The target was the sporulation histidine kinase inhibitor Sda from Shouchella.

Target sequence: MKTLSDNILIEACKNAIKLNLDPDFIHLLLKECQRRNISISHHLNGNDRQVLDKTWSEKEEDSTYERF

Starting antibody Fv, with VH and VL each numbered sequentially: VH: EVQLQQSGAELVRPGASVKLSCTASGFKITNYDIHWVKQRPEQGLEWIGRIETAEGEIRYAPKFQDKATITADTSSNTAYLQLSSLTSEDTAVYYCTREGFMPGSSFAYWGQGTTLTVSS VL: DIQMTQTTSSLSASLGDRVTISCRASQDVNDFLNWYQQKPDGTVKLLIYYADFLRSGVPSRFSGSGSGTDYSLTISNLEQEDIATYFCQQFTNGISTFGGGTKLEIK

Predicted complex (target, then binder):
């Protein structure tokens, strides 16, 4: 992930969000974007934003009921 | 449900140190960054710093670099803020916060705040 | 350090109004800009993240806009429960700073 170019990372984020991939994978990509100071919001359409918002809600629910 | 329960109000003398606590429930602090925020009476919010418990990385705002020490105890699911060499400028409410799923959403969950009063 | 400026410290408006609260960064914050509501009892809530993403559960009358150094929070159809102080906040390069806040009152 650290070796990806900025363009490849941006495309990976966009595709992962568009395809509604695993929330932990999307979170990992977004953390790398933040480390690079890359804003993904300029690369998302409204559908992609709605997918991201739903993913956030599902991740928060998993976090509150984590099993040991 | 995600909750951050902070320790009770503190009244301390100038020059002392204090250690404030923030106990998490509904999540493990190893999974999310914990931030600390200061608010003096009639003032705005000031970011103190954060701890990334899983990676052990700690970052401070420059103004708090020599004032604040952030730690965590994963076995008790608790983050701590220690403030040293207290002055009247340290009189404030101190909040702990948790980041959201989106890393840029730094303060998605807030504790109730701890009031610290530094008085002679 | 990136400084965040909210030039309006206090704002009065009527129920049903549309209000806009401005926030300016001293340098480009690349949409890493959030908005918070602090109620009079001290309770703080995240409203908007990444400049214009509405947090789940926040009423749709709240919206964010802007880019670069200039950002805004808009509240449409102002309601009594919107009495609060509103803060912008940036988080770039591992350092966060808040704006000074805008206190919103209902006339």
């Amino acid at each position: 992930m650290k070796t990806l170019s900025d363009n490849i990372l941006i495309e990976a984020c966009k595709n992962a969000i568009k395809l509604n991939l695993d929330p932990d994978f999307i979170h990992l990509l977004l953390k790398e974007c933040q480390r690079r100071n890359i804003s993904i919001s300029h690369h998302l359409n409204g559908n992609d934003r709605q997918v991201l918002d739903k993913t956030w809600s599902e991740k928060e629910e998993d976090s509150t009921y984590e099993r040991f | 449900e995600v909750q951050l329960q902070q320790s009770g109000a503190e009244l301390v003398r100038p020059g002392a140190s204090v250690k404030l606590s923030c106990t998490a429930s509904g999540f493990k602090i190893t999974n999310y960054d914990i931030h600390w925020v200061k608010q003096r009476p009639e003032q705005g919010l000031e970011w103190i710093g954060r701890i990334e418990t899983a990676e052990g990385e700690i970052r401070y705002a420059p103004k708090f670099q020599d004032k604040a020490t952030i730690t965590a105890d994963t076995s008790s699911n608790t983050a701590y803020l220690q403030l040293s060499s207290l002055t009247s400028e340290d009189t404030a409410v101190y909040y702990c916060t948790r980041e959201g799923f989106m890393p840029g959403s730094s303060f998605a969950y807030w504790g109730q705040g701890t009031t610290l009063t530094v008085s002679s | 350090d990136i400084q965040m400026t909210q030039t309006t410290s206090s704002l009065s408006a009527s129920l049903g109004d549309r209000v806009t609260i401005s926030c300016r960064a001293s340098q480009d914050v690349n949409d890493f800009l959030n908005w918070y509501q602090q109620k009079p009892d001290g309770t703080v809530k995240l409203l908007i993240y990444y400049a214009d993403f509405l947090r789940s559960g926040v009423p749709s009358r709240f919206s964010g806009s802007g880019s670069g150094t200039d950002y805004s929070l808009t509240i449409s159809n102002l309601e009594q429960e919107d009495i609060a102080t509103y803060f912008c906040q940036q988080f770039t390069n591992g350092i966060s700073t808040f704006g000074g806040g805008t206190k919103l009152e209902i006339k």

Nothing was measured: all structures and all effects on binding were computed.

The first mutant was VH F101M + VL N30S, in CDR-H3 and CDR-L1. The starting design had no reliable pose, so neither original residue had assignable contacts. Predicted affinity was essentially unchanged. The mutant's placement was equally uncertain, and the starting design remained the running best.

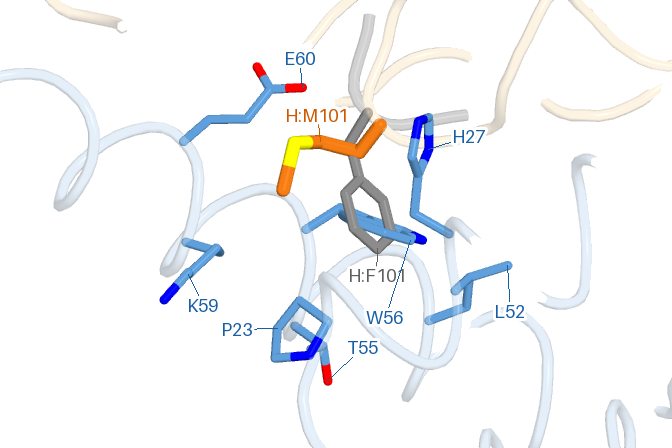
VH F101M near target H27, W56 and E60, with the old side chain gray, the new one orange and target residues blue. Throughout, dashed lines are the polar contacts of just the one model drawn; some don't hold up in repeat predictions, and the text doesn't count them.

VH G104A + VL Y50R changed CDR-H3 and CDR-L2, again at positions with no known partners. This pair was expected to leave affinity about the same. The added methyl group and positive charge brought no dependable pose, and neither was kept.

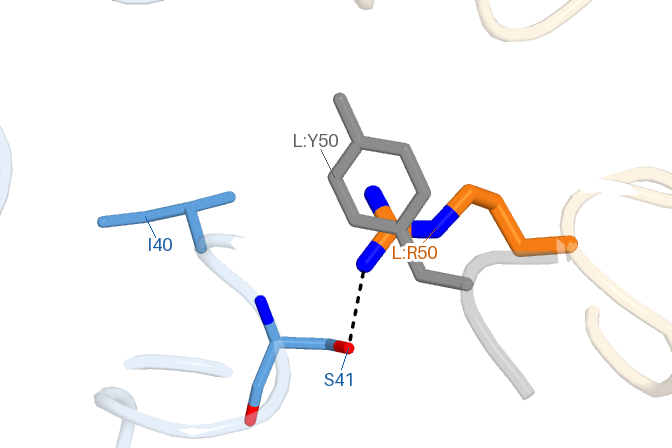
VL Y50R near target I40 and S41.

VL F32Y + F53Y added a hydroxyl to a ring in CDR-L1 and another in CDR-L2, where contacts were still undefined. Predicted affinity increased, and this mutant became the running best. VL Y32 hydrogen-bonded to the backbone of target Q34 and I38 and packed against Q34, N37 and I38. VL Y53 hydrogen-bonded to target R49 and D53 and lay against both, as well as W56. Tyrosine probably suited these sites because it combines a broad ring with a polar tip, though the two contributions could not be separated.

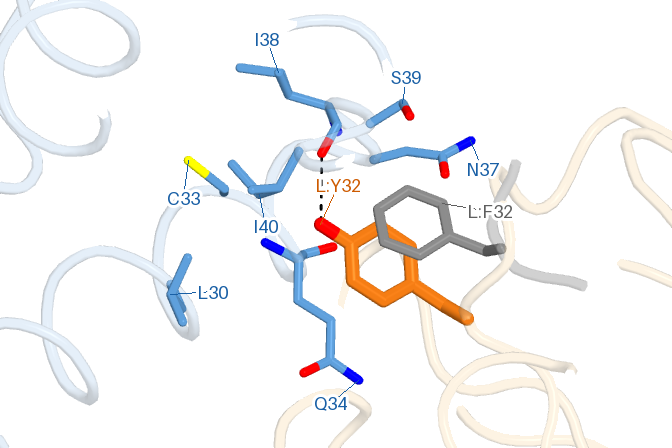
VL F32Y beside target Q34, N37 and I38.

Next, VH M102G removed a CDR-H3 side chain that only grazed target H27 and E60. The mutant was predicted to bind more weakly and had no reliable pose. Such light contacts hardly explained the loss, but glycine may have made the loop too flexible.

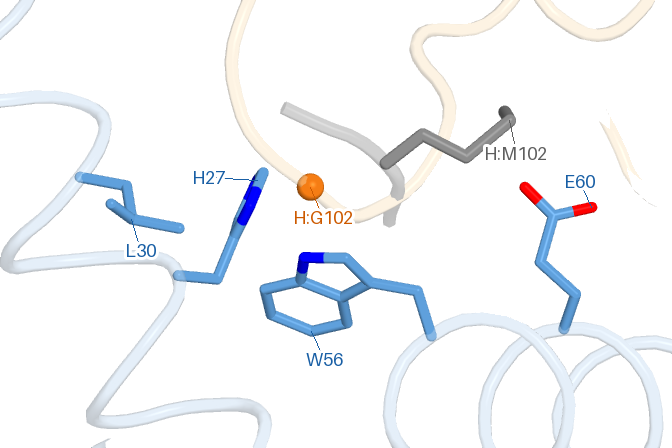
VH M102G near target H27, L30, W56 and E60.

VL Y32N replaced the tyrosine that packed along target Q34, N37 and I38 and bonded to the target backbone. This substitution was expected to reduce affinity. The complex became uncertain, suggesting that a short polar side chain could not supply the ring's reach and packing surface.

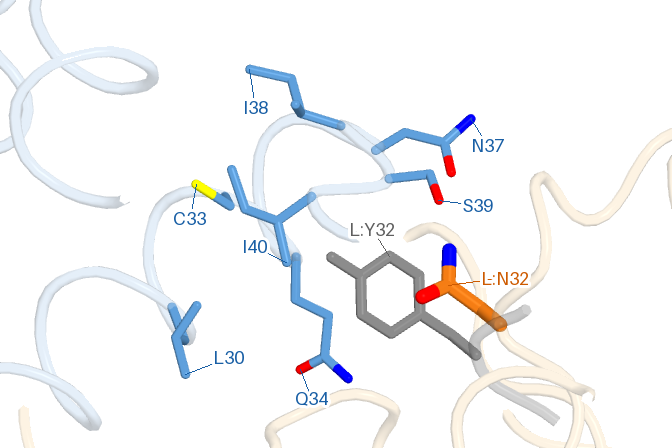
VL Y32N beside target Q34, N37 and I38.

In CDR-H3, VH P103S altered a proline resting on target W56. Predicted affinity decreased, and no clear binding mode remained. Serine probably gave up both a nonpolar contact with the indole and proline's restraint on the backbone.

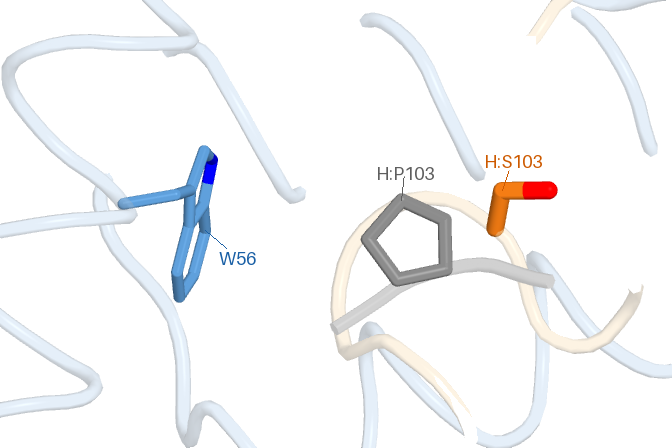
VH P103S beside target W56.

VL G94P put proline at a CDR-L3 position that just brushed target R35. It was predicted to weaken binding, and the mutant could not be placed reliably. The loop may have needed backbone angles open to glycine but closed to proline.

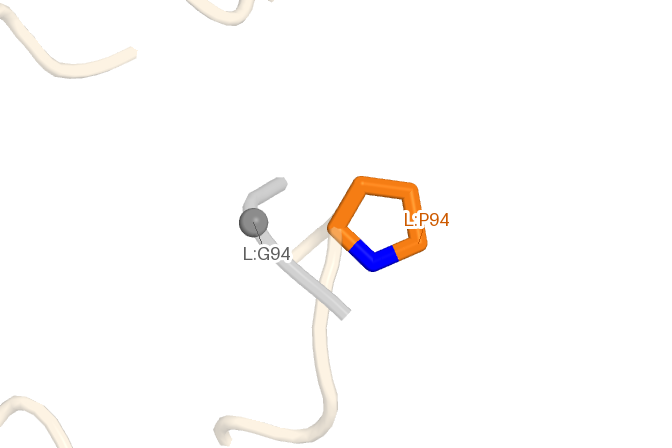
VL G94P, with no target residue close enough to be drawn.

VH G100K + G104P replaced both CDR-H3 glycines. VH G100 had been in marginal contact with target H27 and E60, while the backbone of VH G104 hydrogen-bonded to Q34. The pair was expected to enhance affinity and was carried into the running best. VH K100 packed against target E60, and VH P104 against I40 and W56. Nearby, VH P103 gained packing on target H27, L30 and K31, although VH F101 left P23. A stiffer loop and a positive charge beside a glutamate were both plausible reasons, but neither substitution was tested alone.

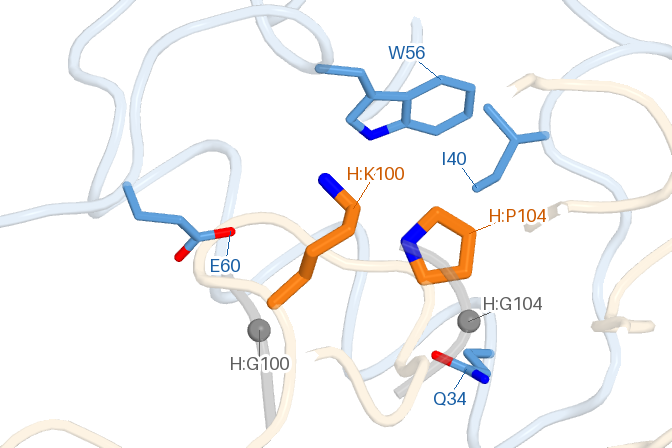
VH G100K + G104P with target Q34, I40, W56 and E60.

VH F101E + S105Y changed two other CDR-H3 residues. VH F101 had a backbone hydrogen bond to target H27, and VH S105 bonded to Q34 through both backbone and side chain. Predicted affinity decreased sharply, and the pose was no longer dependable. Losing the phenyl ring, crowding Q34 with tyrosine, or both could have been responsible.

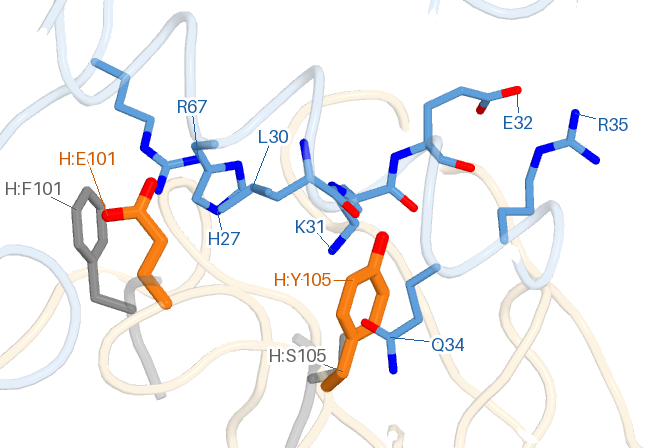
VH F101E + S105Y, laid onto the earlier pose, near target H27, K31 and Q34.

VH E99K + VL Y32R involved a CDR-H3 glutamate salt-bridged to target K31 and the tyrosine lying along target Q34, N37, I38 and I40. The mutant was predicted to bind much more weakly, with no clear pose. The charge reversal likely turned attraction to K31 into repulsion, while arginine may have been a poor substitute for the ring.

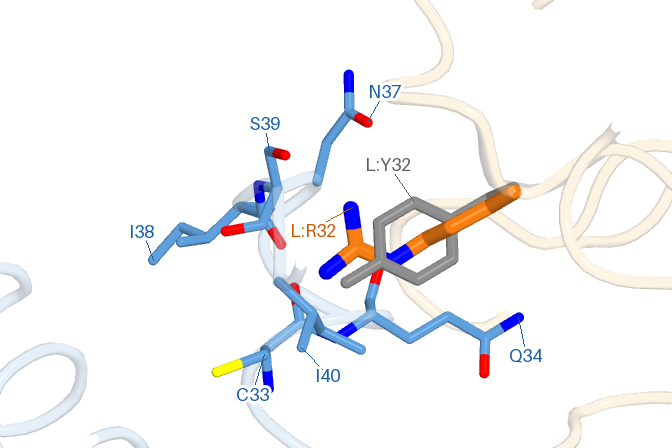
VL Y32R, laid onto the earlier pose, near target Q34, N37, I38 and I40.

VH F101R was a single substitution at the residue whose backbone bonded to target H27. It was expected to reduce affinity greatly, and the placement became uncertain. A backbone bond alone did not explain this. Since both charged replacements appeared in mutants with large predicted losses, the position may have needed a nonpolar side chain.

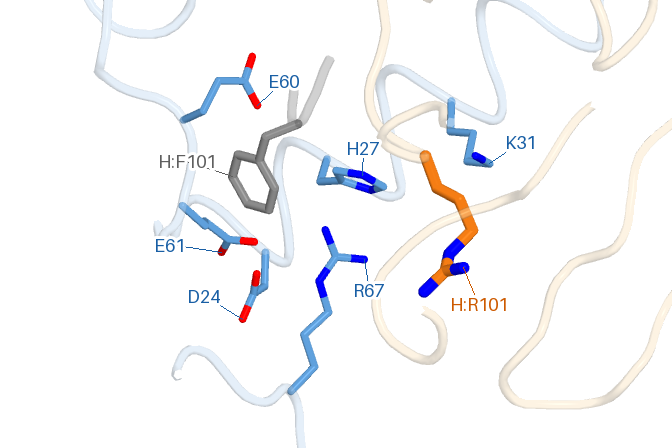
VH F101R, laid onto the earlier pose, near target D24, H27 and E60.

VH P104L + S105N exchanged the proline on target I40 and W56 and the serine bonded to Q34. Together they were predicted to weaken binding. VH L104 packed on target H27 and K31 and made a backbone bond to Q34, which VH N105 scarcely reached. VH K100 gained a salt bridge with target E60, but VH E99 lost its bridge to K31, and VH P103 left H27 and L30. The rearranged loop apparently gave up more than it gained.

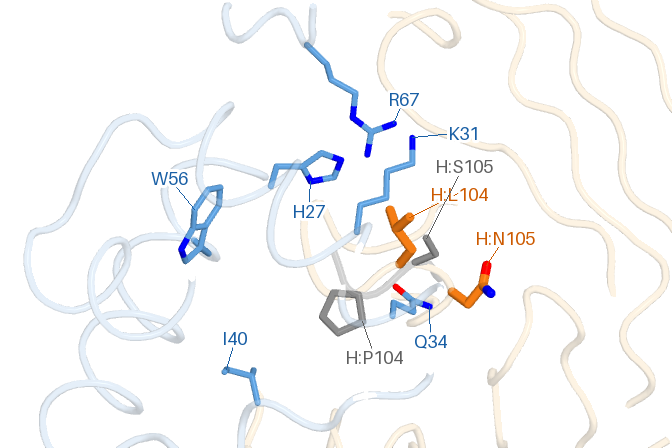
VH P104L + S105N with target H27, K31, Q34, I40 and W56.

VH P104V + VL T92H replaced the same proline and a CDR-L3 threonine that packed on target N37. Predicted affinity decreased. The pose shifted, leaving VH V104 with only a faint contact to target Q34. VL H92 still packed on N37 and bonded to the Q34 backbone, and VL D31 engaged target S39. These gains probably failed to offset the lost salt bridges from VH D33 and E99 to target K31 and from VH E57 to target K2.

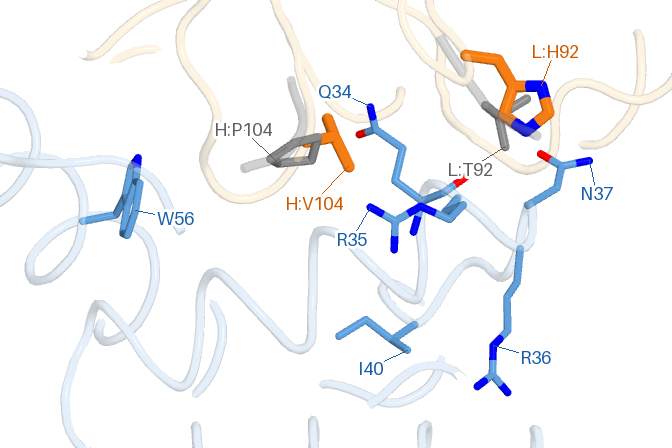
VH P104V + VL T92H with target Q34, N37, I40 and W56.

VH Y109E + VL Y32R changed a CDR-H3 tyrosine on the fringe of target E60 and the CDR-L1 tyrosine bonded to the backbone of target Q34 and I38. This combination was expected to reduce affinity markedly and gave no trustworthy pose. The new glutamate may have repelled E60, although a second large predicted loss involving VL Y32R also cast suspicion on the arginine.

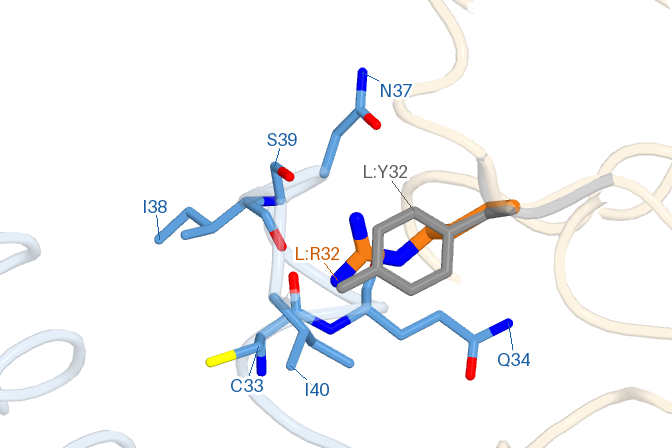
VL Y32R, laid onto the earlier pose, near target C33, Q34, N37 and I38.

VL F91S shrank a CDR-L3 residue whose backbone hydrogen-bonded to target Q34. The mutant was predicted to bind much more tightly and became the running best. VL S91 kept that bond, and the contacts changed in CDR-H3 instead. VH K100 formed a salt bridge with target E60, and VH F101 packed on P23 and E60, while VH M102 left L30 and VH P103 left H27 and L30. Removing the bulky ring may have given the neighboring VH loop room to settle.

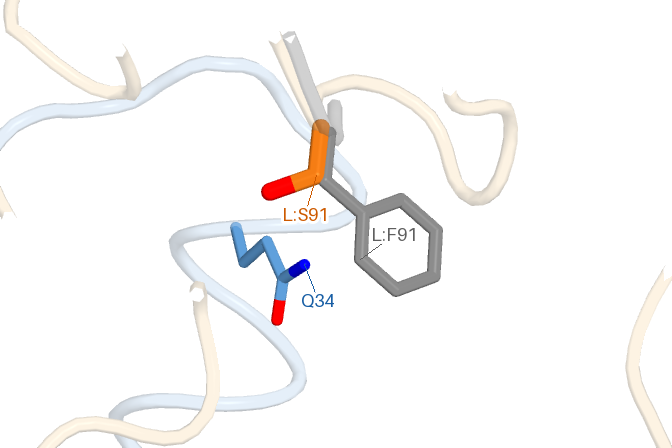
VL F91S beside target Q34.

VH M102G was then tried in this background, where the methionine packed among target P23, I26, H27, T55, W56, K59 and E60 and made a backbone bond to E60. Predicted affinity decreased steeply, and no reliable pose survived. The loss was larger than before, consistent with removing a side chain that had become a hydrophobic anchor.

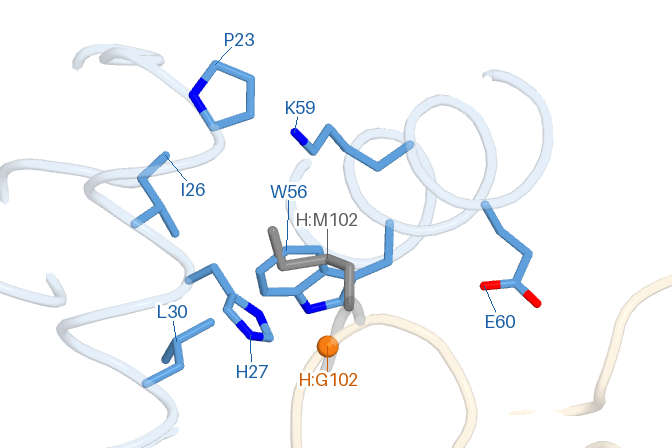
VH M102G among target P23, I26, H27, W56, K59 and E60.

VH E99S + VL T92F replaced the glutamate paired with target K31 and the threonine against target N37. The pair was predicted to weaken binding substantially, leaving the complex poorly defined. Serine could not sustain the salt bridge, and phenylalanine may have been too bulky beside N37.

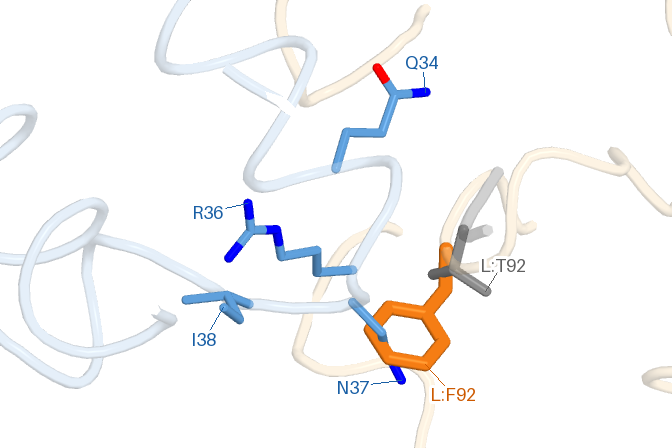
VL T92F, laid onto the earlier pose, near target Q34, R36 and N37.

VH P103L substituted leucine for the proline on target W56. This mutant was predicted to bind far more weakly. VH L103 still packed on W56, and VH P104 gained contact with target Q34. However, the pose moved, VH D33 and E99 lost their bridges to target K31, and VH F101 left P23. With both serine and leucine disfavored, proline probably mattered for loop shape as well as packing.

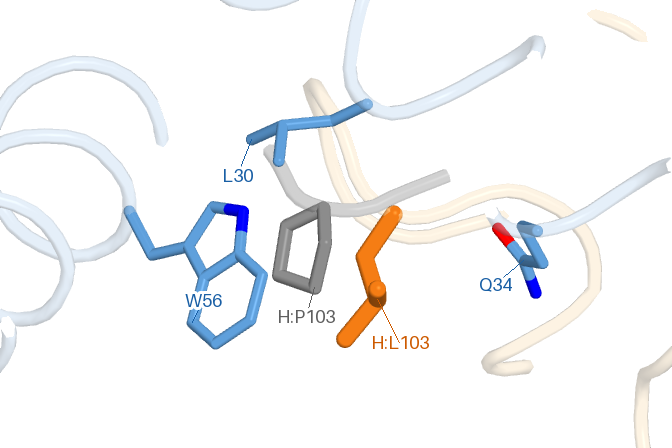
VH P103L with target L30, Q34 and W56.

The best design overall carried VH G100K + G104P and VL F32Y + F53Y + F91S. It was predicted to bind much more tightly than the start, with moderate confidence in its interface.

Final sequence: VH: EVQLQQSGAELVRPGASVKLSCTASGFKITNYDIHWVKQRPEQGLEWIGRIETAEGEIRYAPKFQDKATITADTSSNTAYLQLSSLTSEDTAVYYCTREKFMPPSSFAYWGQGTTLTVSS VL: DIQMTQTTSSLSASLGDRVTISCRASQDVNDYLNWYQQKPDGTVKLLIYYADYLRSGVPSRFSGSGSGTDYSLTISNLEQEDIATYFCQQSTNGISTFGGGTKLEIK

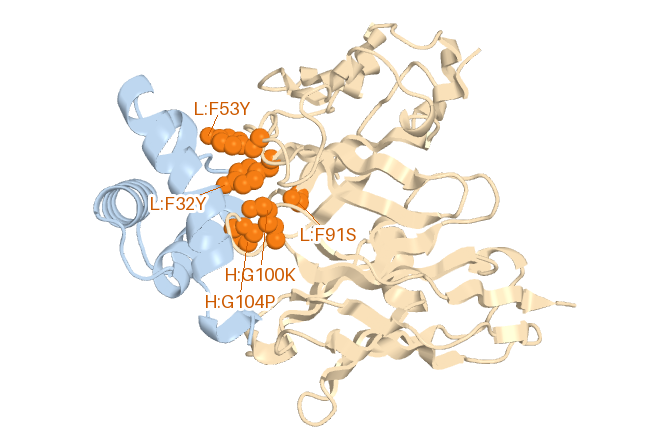
The final complex, with the target pale blue, the binder pale orange and side chains that differ from the start as orange spheres.

For this target, the predictions favored a firmly shaped CDR-H3 with a nonpolar tip. VH F101 and M102 covered the surface around target P23, H27 and E60, with the methionine reaching I26 and W56. VH P103 sat on target W56, and VH P104 on H27, L30 and K31. Complementary charges flanked this tip: acidic VH D33 and E99 for target K31, and basic VH R98 and K100 for target E60.

On VL, the predictions favored tyrosines that could both pack and hydrogen-bond: Y32 along target Q34 to S39, Y50 at target S39 to S41 and W56, and Y53 at target R49, D53 and W56. They also favored a small residue at VL 91 and glycine at VL 94. They argued against charge at VH 101, glycine at VH 102, replacing either CDR-H3 proline or VL Y32, and any change that sacrificed the salt bridges to target K31.